# Designing a minibinder against a pineapple autophagy-related protein

The target was an autophagy-related protein from pineapple, Ananas comosus, or possibly one domain of it.

Target sequence: MRQMLPFKEEFTFEERLQESKDILAKYPDRVPVVVERFSRTDLPEMEKRKFLVPCDMTVGQFIHILRSRLHLPSGKALFIFIQDTLPQTASIMDSMYQQYKDEDGFLYMCYSSEKTFG

Starting binder, 70 residues: KSLSSKKGRIKSDEELIKEAEEYAREYKENGGLYIEVDGMEVAMNPAKSEKEFYRKVLEFLREHERRKKQ

Here is the predicted structure of the unmutated complex.
Amino acid sequence: MRQMLPFKEEFTFEERLQESKDILAKYPDRVPVVVERFSRTDLPEMEKRKFLVPCDMTVGQFIHILRSRLHLPSGKALFIFIQDTLPQTASIMDSMYQQYKDEDGFLYMCYSSEKTFG
Amino acid sequence: KSLSSKKGRIKSDEELIKEAEEYAREYKENGGLYIEVDGMEVAMNPAKSEKEFYRKVLEFLREHERRKKQ
């Protein structure tokens, strides 16, 4: 592949469900998150998309981690979307996971340099 | 290159200590924000110092290794 396929296109539902179950069993204090680049953004793509995130981490703390992983300068915009909505930065990752997790057991997030998803 | 989480080989505690030391040396550059284990990015709650980051990482690596044996 010359470019990364969406996680749901690269792996079957059964593969994703089994992996999320294994992750949750192995890491009970963490939630499994898949973070993907919005295709029309000028932000770089991340080499690794799967994150194990502490249940008690805030969305804002996780965004800080993503900025560091993407090597973004302090002035560069980064917006994180869950199901086309912008979560509050004070929200707890476990709360976002319980509310928005996919049927395959992963929480999906998308990042962009623009505040609108489309 | 499988989606399933790869079970790495069983690592000795000495290996885990060396890995944690390596991550701790990078604390200054990445602020103790994440590590990579078995092909996944492991987000870390903030650490106040390189020493605290080392301890948190080593604790995670030891628990991770222990769970491989189960």
């Amino acid at each position: 592949m010359r470019q990364m396929l969406p996680f749901k296109e690269e792996f079957t539902f059964e593969e994703r469900l089994q992996e999320s179950k294994d992750i949750l069993a192995k890491y009970p204090d963490r939630v499994p998150v898949v973070v993907e680049r919005f295709s029309r953004t000028d932000l770089p793509e991340m080499e690794k998309r799967k994150f194990l995130v502490p249940c008690d981490m805030t969305v804002g703390q996780f965004i800080h981690i993503l900025r560091s992983r993407l090597h973004l300068p302090s002035g560069k915009a980064l917006f994180i979307f869950i199901q086309d909505t912008l979560p509050q930065t004070a929200s707890i990752m476990d709360s976002m996971y319980q509310q928005y997790k996919d049927e395959d057991g992963f929480l999906y997030m998308c990042y962009s340099s623009e505040k609108t998803f489309g | 290159k499988s989606l399933s989480s790869k079970k790495g080989r069983i690592k000795s505690d000495e290996e885990l200590i060396k890995e944690a030391e390596e991550y701790a040396r990078e604390y200054k550059e990445n602020g103790g924000l994440y590590i990579e284990v078995d092909g996944m990015e492991v987000a870390m709650n903030p650490a106040k110092s390189e020493k605290e980051f080392y301890r948190k990482v080593l604790e995670f690596l030891r628990e991770h290794e222990r769970r491989k044996k189960q």

The site centred on a target strand running from K50 to P54. Around it lay the basic residues R30, K48 and R69, a loop carrying D56 and M57, and helices presenting K26, H64 and I65. The binder's second strand paired with the target strand, while its second helix lay against the target's K26, Y27 and R30.

All structures and binding effects described here were predicted by computer, not measured in a laboratory. Each variant made changes to the binder and was compared with the reference, the best design up to that point.

## The paired strand and the N-terminal tail

The first variant combined V42G and M44K. Binder V42 had only grazed the target's R30 and L52, and M44 its R30, M57 and I65. The variant ranked far lower, and no reliable bound arrangement emerged. Glycine may have loosened the strand, or lysine may have been repelled by R30, but the two effects could not be separated.

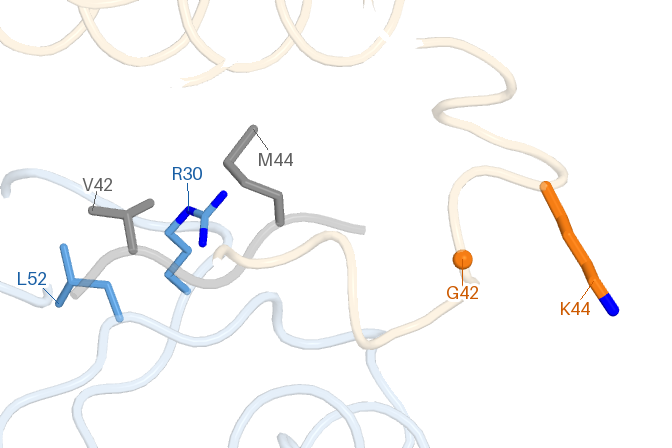
V42G and M44K are laid onto the earlier pose near target R30 and L52, with old side chains gray, new ones orange and target residues blue. In every panel, a dashed line is a polar contact in that particular model; the text counts only contacts that most of the models share.

L3Y altered a residue in the binder's N-terminal tail that had no lasting contact with the target. The ranking held level. Tyrosine found no steady partner either.

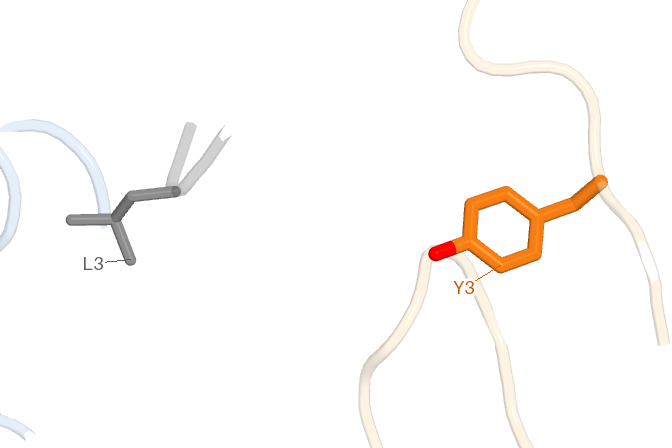
L3Y is shown with the old binder laid onto the new pose and no target residue close enough to draw.

E41V and N45H came together. Binder E41 had rested against the target's K48 and F51, formed a salt bridge with R69, and made backbone hydrogen bonds with K50 and L52. N45 had touched target P54 and hydrogen-bonded to D56. This variant was superior by the score and became the reference.

V41 kept the backbone bonds and packed against F51 and R69, while binder E36 took up a salt bridge with R69. H45 kept the bond to D56 and lay against P54, D56 and M57. Valine favors strands and a histidine ring offers a broad packing surface, so either change could have helped.

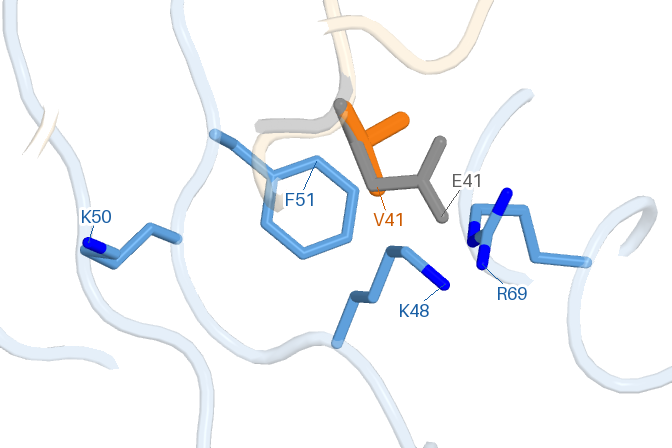
E41V is shown with target K48, K50, F51 and R69.

S2A changed a tail serine that had no steady partner. The variant ranked about the same. A2 hydrogen-bonded through its backbone to target K50, and binder L3 settled against the target's F7, F11 and E19, but these additions brought no clear predicted benefit.

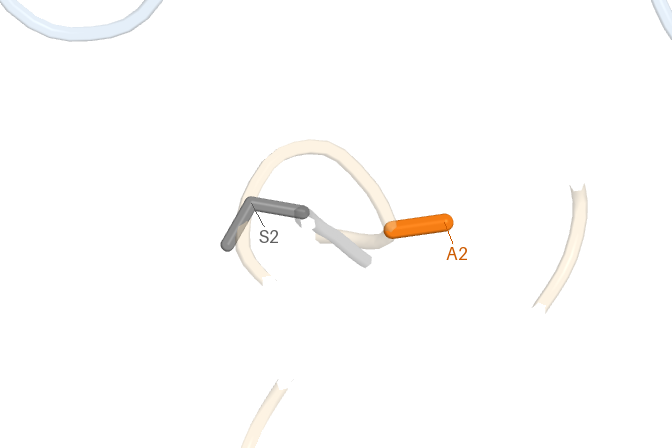
S2A is shown with the old binder laid onto the new pose and no target residue within drawing range.

K1E reversed the side-chain charge of the first residue, which had no stable hold on the target. The score was essentially unchanged. Glutamate also stayed free, suggesting that charge mattered little there.

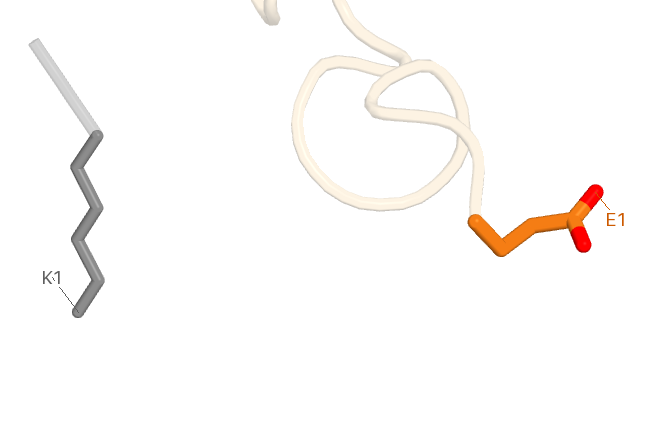
K1E is shown with the old binder laid onto the new pose and no target residue near enough to draw.

S2A then returned alongside A43Q. Binder S2 had been unengaged, whereas A43 had touched target V53 and used its backbone to hydrogen-bond with R30 and L52. The pair ranked level with the reference. Q43 kept those interactions and reached the target's P54, M57 and I65, though binder H45 stopped packing on D56. A2 stayed free this time, and L3 met target F11, E15 and E19. There appeared to be room for a flexible side chain at position 43, but little reward.

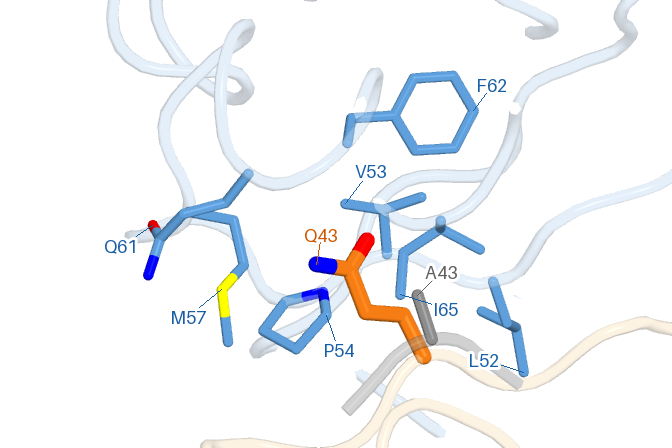
A43Q is shown with target L52, V53, P54, M57, Q61, F62 and I65.

## Both strands, their loops and the tail

E36D shortened an acid in the binder's first strand that had packed on target K48 and formed salt bridges with K48 and R69. It proved neither superior nor inferior. Aspartate kept the bridges without the packing, so the extra length seemed dispensable.

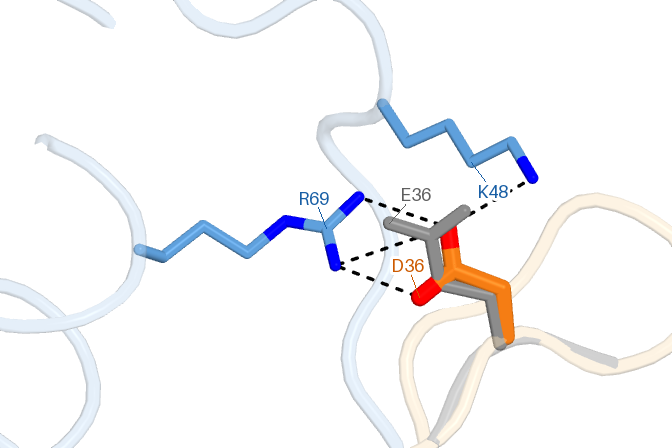
E36D is shown with target K48 and R69.

L3K put a positive charge in place of the tail leucine, which lacked steady contacts in the reference. The ranking hardly moved, and lysine likewise remained unattached.

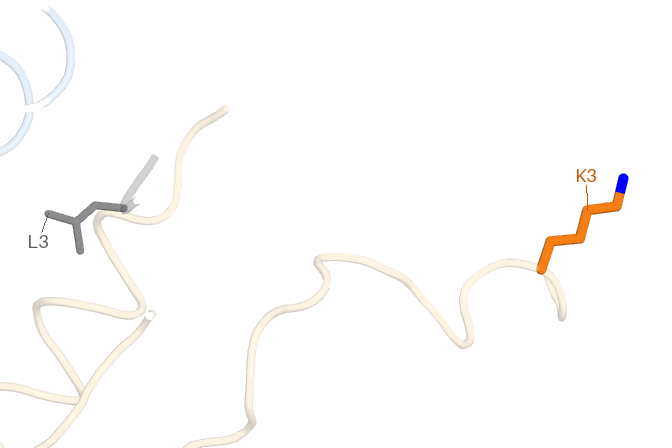
L3K is shown with the old binder laid onto the new pose and no target residue in drawing range.

K1W and A43W introduced tryptophans at the unengaged tip of the tail and at the strand alanine that had touched target V53 and bonded to R30 and L52. The result was far inferior by the score. W1 made no steady contact. W43 kept the backbone bonds but traded V53 for P54, M57 and I65, and binder V42 came to rest on L52. Meanwhile, binder L33 lost target I65, and H45 lost its bond and packing with D56. The rigid ring at position 43 probably crowded its neighbours where glutamine could bend, although it was never tested alone.

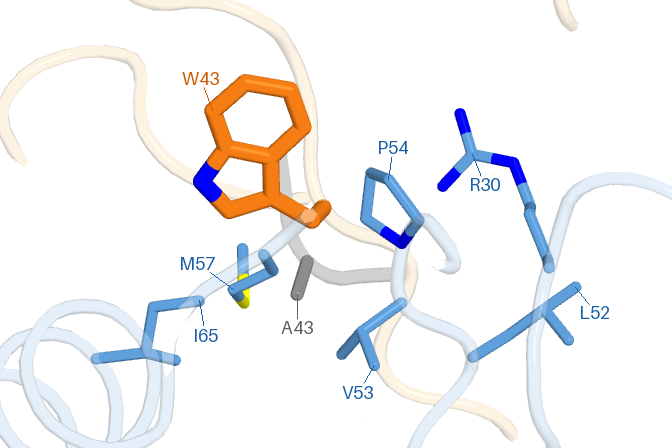
A43W is shown with target R30, L52, V53, P54, M57 and I65.

L33R and M40E replaced two hydrophobic binder residues with charged ones. L33 had leaned on the target's H64 and I65, and M40 on its K50 and L52. This variant ranked much lower. The binder adopted a different pose, with R33 unengaged and E40 forming a salt bridge to target R30. Losing nonpolar packing at either position could have unseated it.

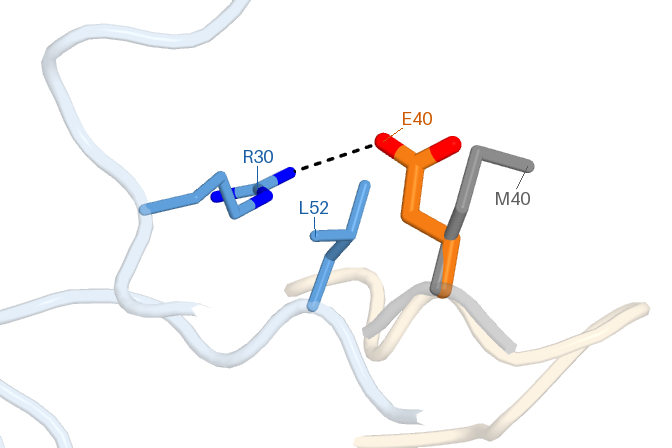
M40E is shown near target R30 and L52, with the old binder laid onto the new pose.

L3I was paired with G39Q. Binder L3 had no regular partner, and the loop residue G39 had only brushed target K48 and K50. The score stayed about where it was. I3 remained free and Q39 made the same faint contacts, so the interface gained little.

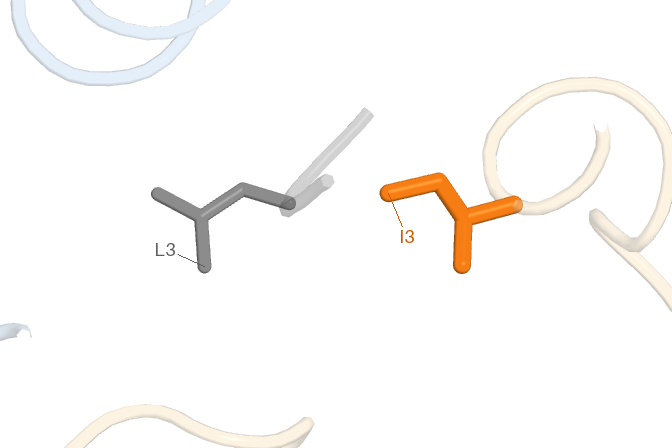
L3I is shown with the old binder laid onto the new pose and no target residue close enough to include.

E36V and V42I removed the acid that had bridged target K48 and R69 and enlarged the valine that had skimmed R30 and L52. Together they left the ranking much the same. V36 still packed on K48, and I42 packed on L52. Either the salt bridges contributed little, or the added packing offset their loss.

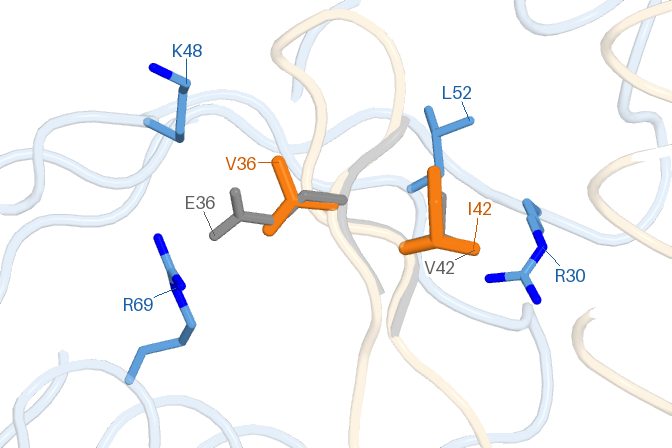
E36V and V42I are shown with target R30, K48, L52 and R69.

L3R placed arginine at the same unattached tail position. It too ranked on a par with the reference and made no steady contact. Aromatic, branched and basic replacements were thus all tolerated there.

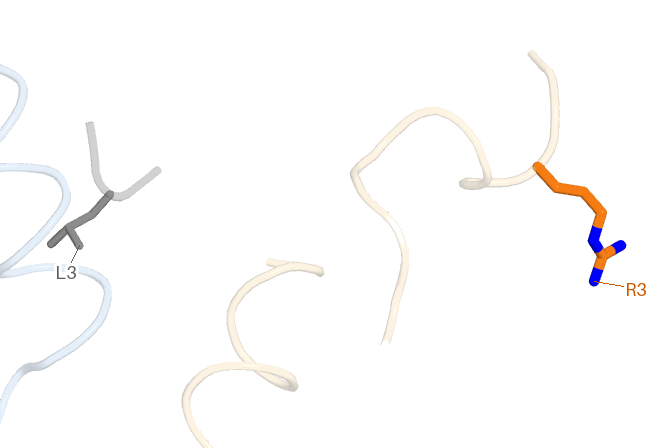
L3R is shown with the old binder laid onto the new pose and no target residue near enough to include.

## The loops flanking the first strand

G32R replaced a binder loop glycine that had no persistent target contact. The variant ranked higher and became the reference. R32 made no steady contact either. Elsewhere, binder L3 settled on target F7, F11 and E15, while L33 lost H64 and E36 stopped packing on K48. The contacts did not explain the gain, since similar tail packing had appeared earlier without benefit. Replacing glycine may have steadied the loop.

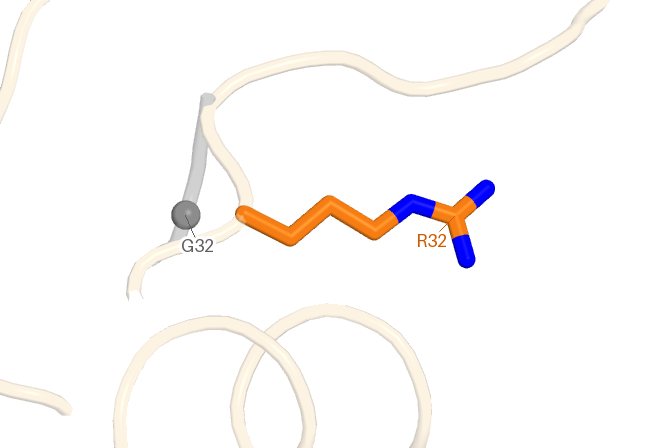
G32R is shown with no target residue close enough to draw.

G39D added an acid where the binder's glycine had lightly touched target K48 and K50. The score showed no real difference. D39 formed a salt bridge with K50, and binder D38 made a backbone hydrogen bond to K48. Binder V41 and A43 also gained packing on target K48 and F62, respectively. The cost of stripping water from the charges may have cancelled any benefit.

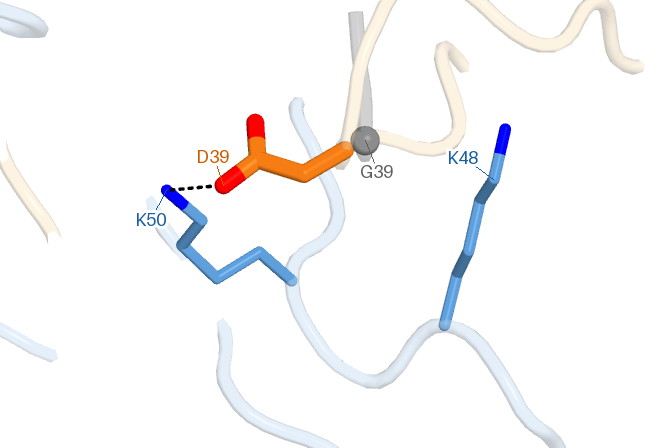
G39D is shown with target K48 and K50.

L33V shortened the binder leucine that had rested on target I65. This single change was far inferior by the score. V33 had no lasting contact, and binder L3 lost the target's F7, R16 and E19. Valine was probably too short to reach I65. Arginine had also lost that contact, which suggested a need for both reach and hydrophobicity.

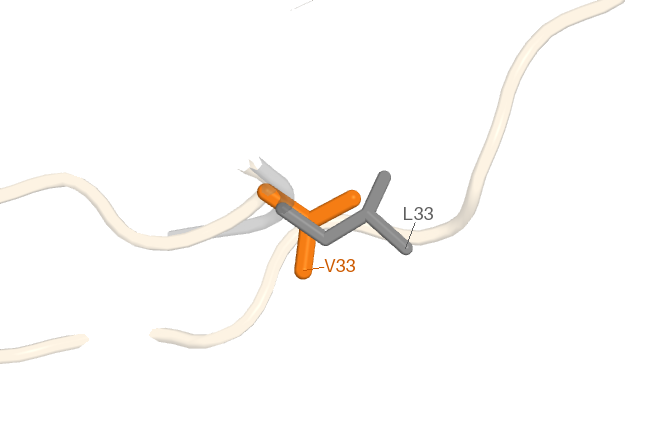
L33V is shown with the old binder laid onto the new pose and no target residue close enough to show.

## The interface as a whole

The best design carried E41V, N45H and G32R. It ranked far higher than the starting binder, and its interface was predicted with confidence.

Final sequence: KSLSSKKGRIKSDEELIKEAEEYAREYKENGRLYIEVDGMVVAMHPAKSEKEFYRKVLEFLREHERRKKQ

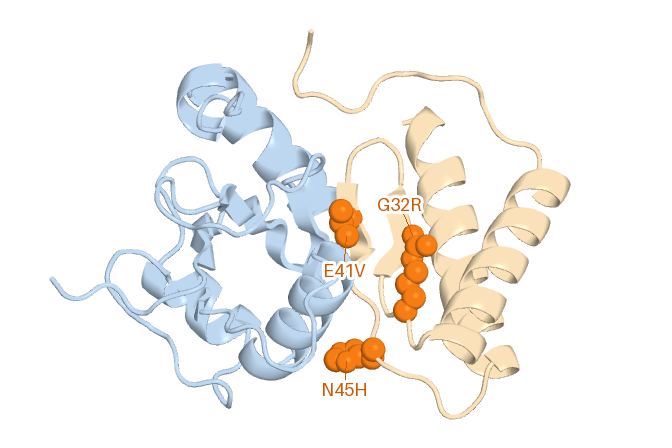
The final complex is shown with the target pale blue, the binder pale orange and the side chains that differ from the start as orange spheres.

The predictions favored a binder strand whose backbone paired with target K50 and L52 through positions 41 and 43. Around it, they favored hydrophobic M40 and V42 against L52, valine at 41 together with histidine at 45, and a small or flexible residue at 43. Leucine at 33, against target I65, was the clearest side-chain preference, and arginine was preferred to glycine beside it. Binder Y34, F60, H64 and R67 also contacted the target but were never varied.

Tail substitutions, even at L3, which packed on the target in the final model, offered little predicted gain, as did an extra salt bridge at 39. The predictions argued against shortening L33, adding charges at 33 and 40 together, combining glycine at 42 with lysine at 44, and, most likely, placing a bulky ring at 43.